Engineer: A lone tryptophan sits among the largely hydrophobic strands of this site, on an AAA family ATPase from Bacteroidales. The binder is a nanobody.

The target, possibly a single domain of the protein: MGFYTKVEYHTNEGRIDLVLQTDQYIYIMEFKLNGTAEEALQQIKEKHYALPFEADSRKLLRIGINFSSKTRNIEKWLAED

The starting nanobody: QVQLVESGGGLVQAGGSLRLSCAASGFTSDYYMLWWYRQAPGKEREWVAAILIITGLTWYADSVKGRFTISRDNAKNTVYLQMNSLKPEDTAVYYCNVNEPLSSTYTVDYWGQGTQVTVSA

Backbone model:
């Protein structure tokens, strides 16, 4: 699997935490600390972070990840295409 | 049919190394999280390492950072846990777990049956 490093993307709606791109996929990722994976995923949707890629033929996946500082672990994650 | 099969456990002296494998099959998509957990006798199951399969991003518990490496075979649905500089406190049954999102609101867990790692002094 090839990987491309993250790039901070600035949109009219704000800054995306992480965009990873491969030959076949675009991953739009948002991270929260002591929040919820649902909030992270909702932010991607509400801020229209996928809009810059609407004409792109690659598969797009939205990923929300919440970390817990208490357990120092991923608390929950969600994905939507 | 989702299947997770762990292998590679055994008995090793402190300071040694082992490589665990988790062969994962039966998934309908490429987007899932794979975790290694461990459970020692009389203790709670604890998280060790995670990889988000589709991106290759990895995370580690503090107790194993720098000693353990989670990785994926580029050619197959196999995830490895390379365990170096093993200590007696690493003795546990090691489980792989796949967490697969089914919707924007919930996920489902799949668990392997576990593989025993025993580290002798």
């Amino acid at each position: 699997m090839g990987f491309y490093t993250k790039v901070e993307y600035h949109t009219n709606e704000g800054r995306i935490d992480l965009v990873l791109q491969t030959d076949q996929y675009i991953y739009i990722m948002e991270f929260k600390l002591n929040g919820t994976a649902e909030e992270a995923l909702q932010q991607i949707k509400e801020k229209h972070y996928a809009l810059p890629f609407e004409a792109d033929s690659r598969k797009l996946l939205r990923i929300g990840i919440n970390f817990s500082s208490k357990t120092r672990n991923i608390e929950k994650w969600l994905a939507e295409d | 049919q989702v299947q997770l099969v762990e292998s590679g456990g055994g008995l090793v002296q402190a300071g040694g190394s082992l490589r665990l494998s988790c062969a994962a099959s039966g998934f309908t998509s490429d987007y899932y999280m794979l975790w290694w957990y461990r459970q020692a006798p009389g203790k709670e199951r604890e998280w060790v390492a995670a990889i988000l399969i589709i991106t290759g991003l990895t995370w580690y518990a503090d107790s194993v950072k720098g000693r353990f490496t989670i990785s994926r075979d580029n050619a197959k649905n196999t995830v490895y846990l390379q365990m170096n500089s093993l200590k007696p406190e690493d003795t546990a049954v090691y489980y792989c777990n796949v967490n697969e999102p089914l919707s924007s609101t919930y996920t489902v867990d799949y668990w392997g049956q576990g593989t025993q790692v025993t580290v002798s002094a």

How do they meet?

Analyst: All structures and binding changes here are computed predictions, with no laboratory measurement behind them. That tryptophan, target W77, touches binder M33, L52 and P101 and hydrogen-bonds to N99. The binder's CDR2 loop covers a hydrophobic stretch including target L20, Y27, I63 and I65, while framework D62 forms a salt bridge with target R72.

Engineer: What happens with W35→V/S104→L, in CDR1 and CDR3?

Analyst: Computed binding goes down sharply. Binder W35 originally rests against target N73 and I74, while S104 only grazes the target. The variant has no reliable pose, so its contacts are unknown. Valine may leave a gap where the large ring sat, but either replacement could be responsible.

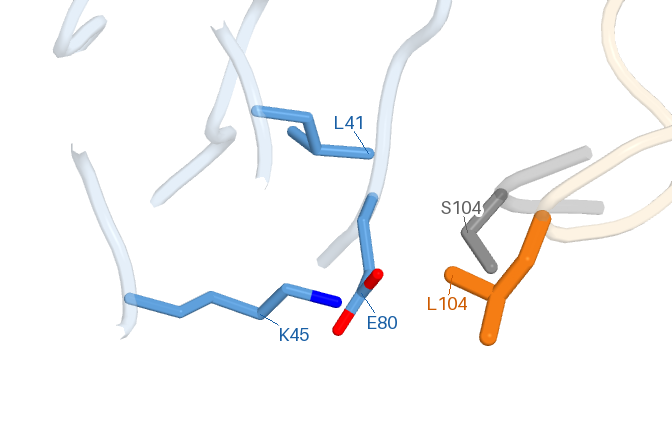
S104→L overlaid on the earlier pose near target L41, K45 and E80, with the old side chain gray, the new one orange and target residues blue. Only one of the repeated predictions is pictured each time, with dashes for its possible hydrogen bonds; the text goes by what most predictions agree on, which may be fewer bonds.

Engineer: And Y106→K, in CDR3?

Analyst: It is predicted to be harmless but no help, so the starting design stays. The tyrosine brushes target L78, and the lysine brushes target K76. Neither seems to contribute much to the interface.

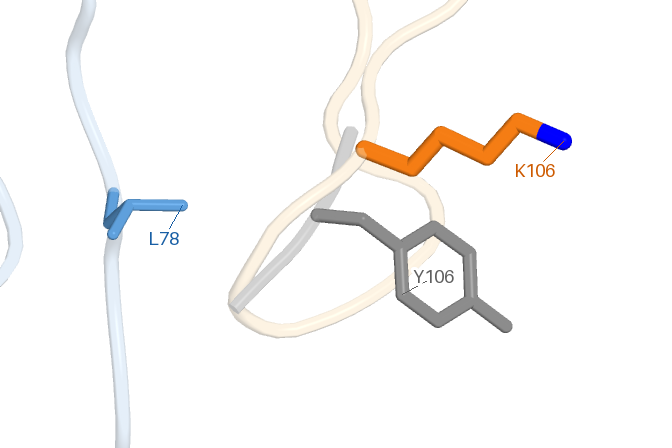
Y106→K beside target L78.

Engineer: How does W35→L/W59→M fare, across CDR1 and CDR2?

Analyst: The modelled interface deteriorates. The variant gives up both the W35 ring and the W59 ring, which lies against target I65, F67 and I74, and it cannot be placed with confidence. Both new side chains are hydrophobic, which suggests that size or shape also matters at one or both positions.

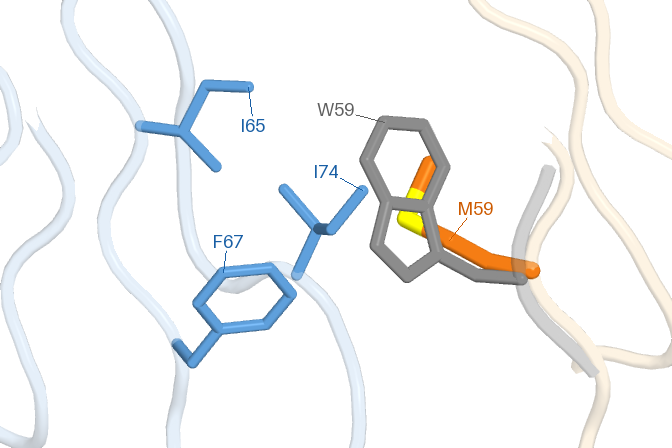
W59→M overlaid on the earlier pose, with target I65, F67 and I74.

Engineer: What about W59→V alone?

Analyst: It is predicted to weaken binding greatly, and here the loss belongs to one position. No dependable pose remains. A short, branched valine probably cannot span target I65, F67 and I74 as the broad tryptophan ring does.

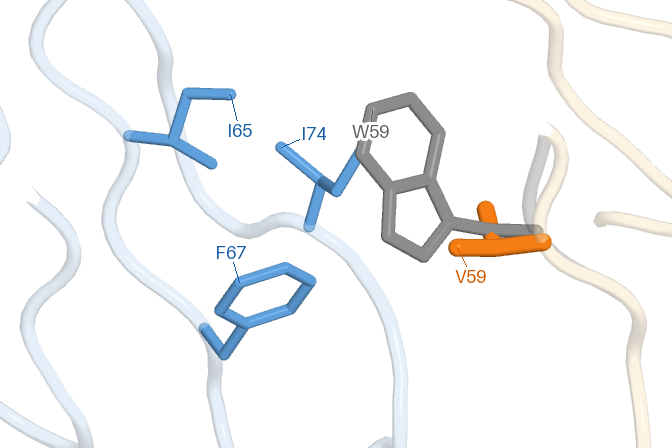
W59→V superimposed on the earlier pose, near target I65, F67 and I74.

Engineer: Suppose the variant is W59→L/Y106→P.

Analyst: Computed binding falls steeply, and the binder's placement becomes uncertain. Leucine offers the target's hydrophobic patch less surface than tryptophan. Proline takes away only a glancing contact with target L78, but it also restricts the backbone and could disturb CDR3.

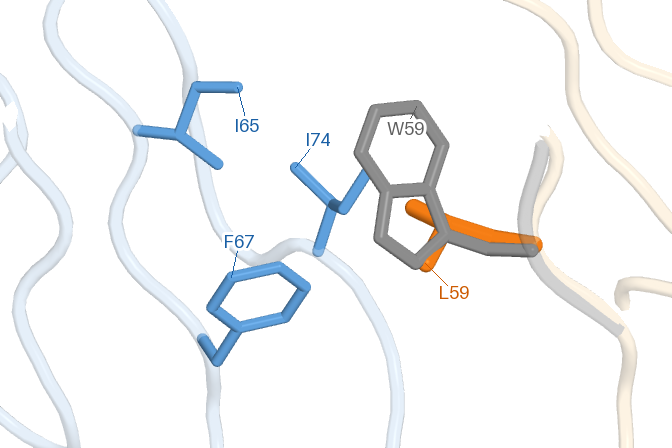
W59→L laid onto the earlier pose, beside target I65, F67 and I74.

Engineer: And T55→I/W59→L, both in CDR2?

Analyst: The pair is predicted to be harmful. Binder T55 normally sits against target L20 and Y27, and there is no trustworthy pose to show what isoleucine does there. The decline is milder than with W59→L/Y106→P, but that does not establish a benefit from isoleucine.

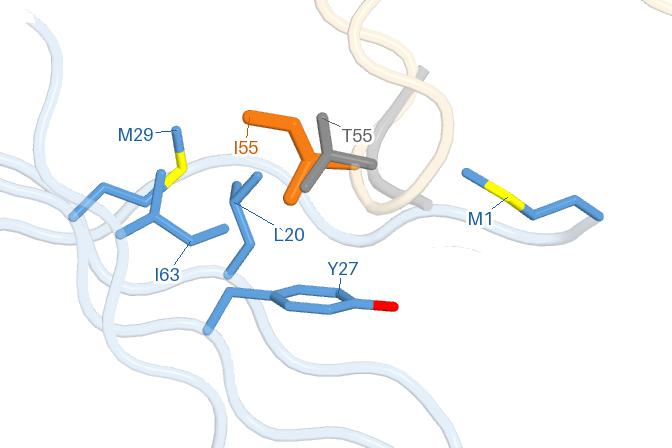
T55→I overlaid on the earlier pose, among target M1, L20, Y27, M29 and I63.

Engineer: What does W59→L/T105→L do?

Analyst: The modelled interface deteriorates badly. In CDR3, binder T105 starts with a backbone hydrogen bond to target K76. Leucine could in principle keep such a bond, but the pose is too uncertain to tell. Losing W59 is the likelier cause, given the other variants that lack it. The starting nanobody remains the best design so far.

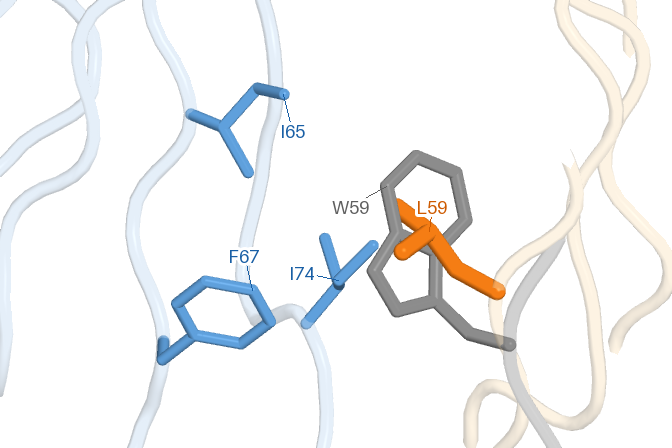
W59→L with target I65, F67 and I74.

Engineer: How about D30→S/Y31→R, in CDR1?

Analyst: This is predicted to strengthen binding, and it becomes the best design so far. Binder Y31 touches target L61 and hydrogen-bonds to D81, whereas the positively charged arginine forms a salt bridge with that aspartate. Binder L57 also gains contact with target L18. Position 30 has no consistent contact before or after. The charge pairing is a plausible contributor, though the two replacements share the credit.

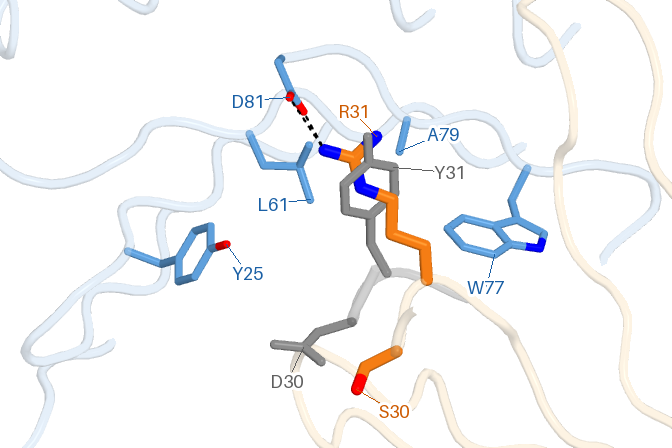
D30→S/Y31→R near target Y25, L61, W77, A79 and D81.

Engineer: Building on that, what comes of T55→V?

Analyst: Computed binding goes down, so threonine stays. Valine keeps the contacts with target L20 and Y27 and adds M29, but binder W47 loses target R72 and binder L57 loses target L18. Valine has nearly the shape of threonine, with a methyl in place of the hydroxyl. That hydroxyl may help the loop sit well, even beside hydrophobic residues.

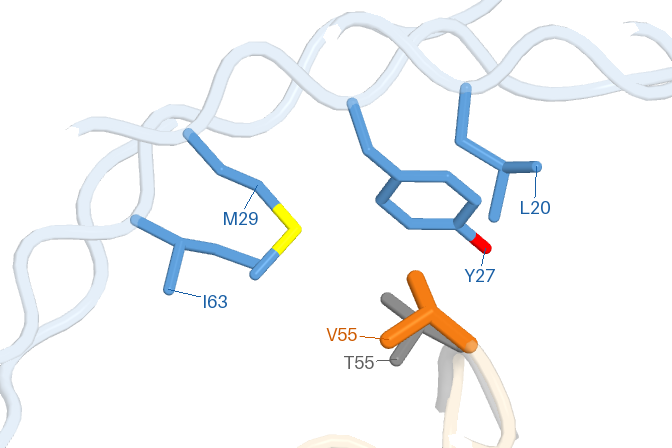
T55→V among target L20, Y27, M29 and I63.

Engineer: And M33→W, in CDR1?

Analyst: It is predicted to be very harmful. The flexible methionine fits against target I74 and W77, while the tryptophan variant finds no convincing pose. A bulky, rigid ring probably overfills that space.

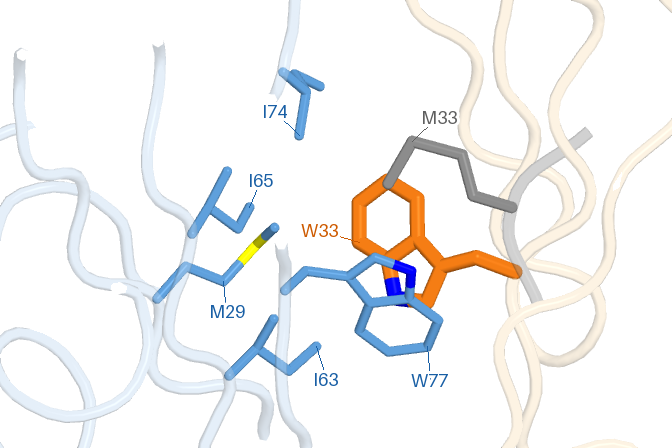
M33→W with target M29, I63, I65, I74 and W77.

Engineer: What is the effect of R31→L?

Analyst: Computed binding is about unchanged, and arginine is retained. Leucine trades the salt bridge with target D81 for hydrophobic contact with I63 and W77. Other contacts shift too: binder S104 gains target E80, for example, while binder L52 loses target I63. The salt bridge therefore seems dispensable when other packing makes up for it.

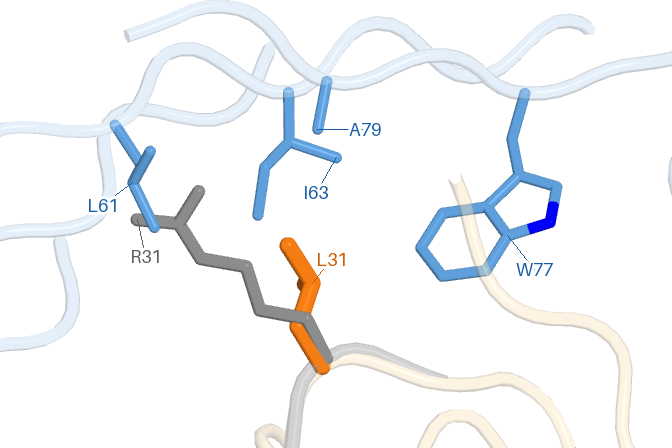
R31→L with the old binder overlaid on the new pose, near target L61, I63, W77 and A79.

Engineer: And R31→I/W59→V together?

Analyst: The modelled interface deteriorates severely, leaving no reliable pose. The binder gives up both its charged partner for target D81 and its ring over target I65, F67 and I74. W59→V alone causes a large predicted loss in the starting design, so this says little about isoleucine at 31.

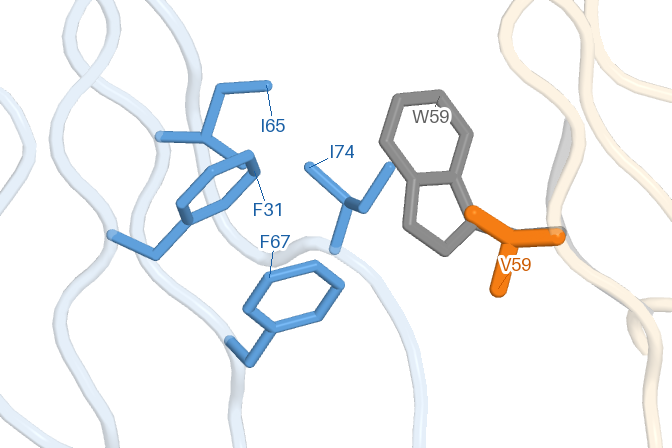
W59→V laid onto the earlier pose, with target F31, I65, F67 and I74.

Engineer: What about P101→S, in CDR3?

Analyst: Computed binding goes up, and serine joins S30 and R31 in the best design so far. Both proline and serine lie against target W77. Farther along the loop, binder S104 gains contact with target E80, while binder T105 loses its backbone hydrogen bond to target K76. Removing proline's backbone constraint may let CDR3 settle more favorably along the target's strand.

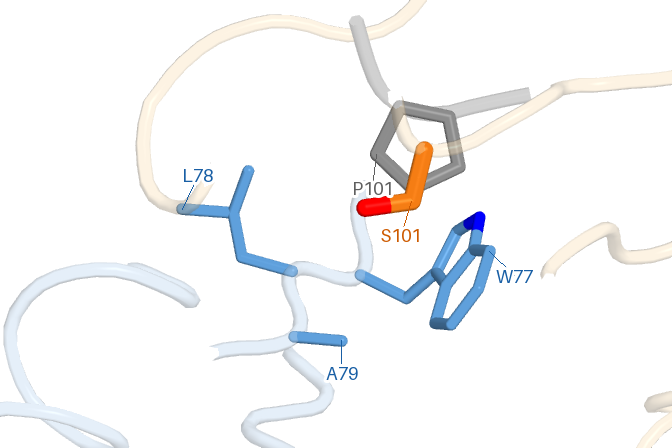
P101→S beside target W77, L78 and A79.

Engineer: How does M33→L/N99→W turn out, in CDR1 and CDR3?

Analyst: It is predicted to weaken binding greatly. Leucine still touches target I74 and W77. Binder W99 meets target E75 and W77 and keeps the backbone hydrogen bond to W77, but asparagine's other hydrogen bond to that residue disappears. Binder W35 and W47 also lose their respective hydrogen bonds to target N73 and the T71 backbone. The added bulk may shift the binder off these polar contacts, although leucine's share cannot be separated out.

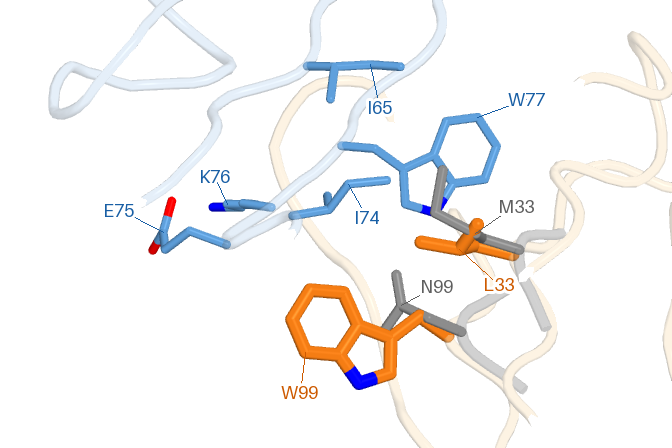
M33→L/N99→W near target I65, I74, E75, K76 and W77.

Engineer: What does R31→H give?

Analyst: The modelled interface deteriorates, so arginine stays. Histidine touches target L61 and loses the salt bridge with D81, and a new hydrogen bond from binder S101 to the backbone of target A79 does not appear to compensate. Shorter than arginine and mostly uncharged, histidine seems to supply neither the charge pairing nor leucine's packing against target I63 and W77.

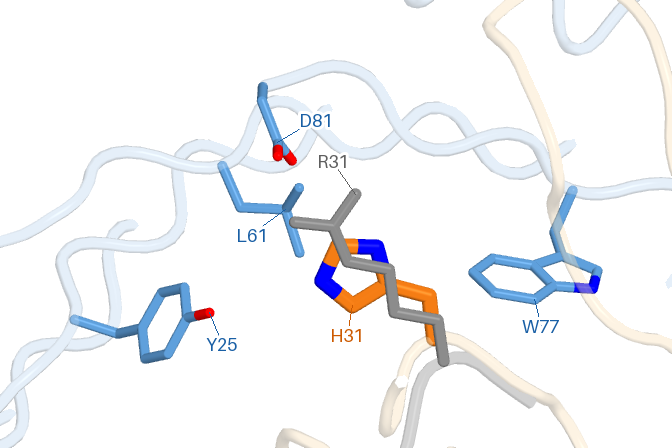
R31→H with target Y25, L61, W77 and D81.

Engineer: And I53→V/L102→I, in CDR2 and CDR3?

Analyst: The pair is predicted to be helpful, and both replacements are carried forward. Neither position touches the target consistently before or after, so the contacts do not explain the gain, and it is unclear which replacement provides it.

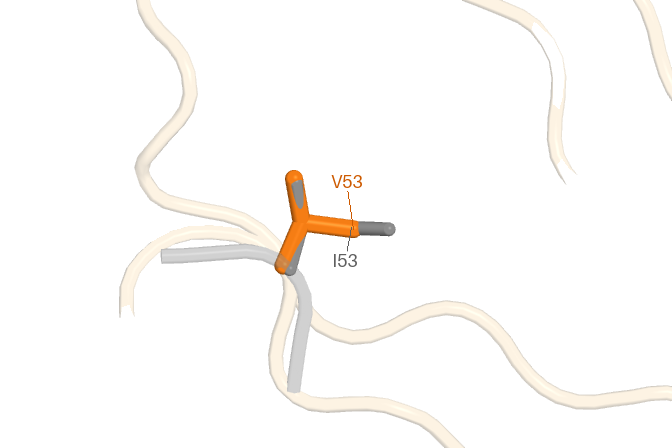
I53→V, with no target residue close enough to be drawn.

Engineer: Which design is best overall?

Analyst: The one carrying D30→S/Y31→R/I53→V/P101→S/L102→I. Its computed binding is far better than that of the starting nanobody, and its interface is predicted with moderate confidence.

Its sequence: QVQLVESGGGLVQAGGSLRLSCAASGFTSSRYMLWWYRQAPGKEREWVAAILVITGLTWYADSVKGRFTISRDNAKNTVYLQMNSLKPEDTAVYYCNVNESISSTYTVDYWGQGTQVTVSA

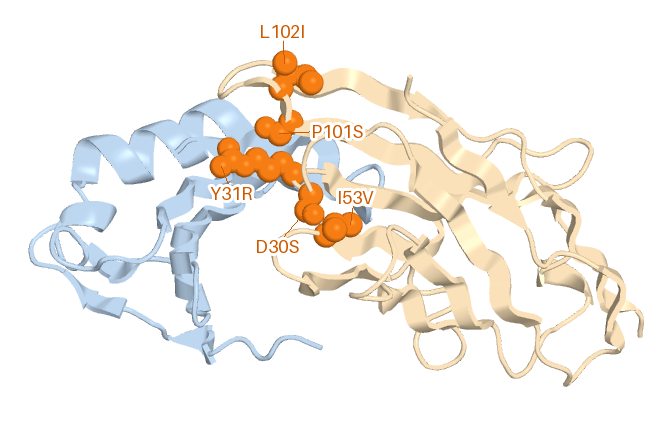
The whole final complex, with the target pale blue, the binder pale orange and side chains that differ from the start as orange spheres.

Engineer: So what does this target want from a binder?

Analyst: The predictions favor a closely fitted hydrophobic center. The clearest case is binder W59, a broad aromatic ring over target I65 and I74, since every variant that shrinks it fares worse. Nearby, they favor flexible methionine over tryptophan at 33, against target I74 and W77, and threonine over valine at 55, against target L20 and Y27. Binder L52, I54 and L57 complete this surface, though no variant tests them.

Around that center, the preferred design keeps polar partners: binder W35 with target N73, N99 with target W77, and D62 with target R72. Positions 35 and 99 are only replaced alongside others, and 62 never is, so their individual importance is less certain. At binder position 31, arginine reaching target D81 and leucine lying against target I63 and W77 serve about equally, while histidine does less well. At 101, serine is favored over proline.

The predictions argue against smaller side chains at 59, a bulky ring at 33 and probably at 99, and the assumption that a hydrophobic site always rewards a more hydrophobic replacement.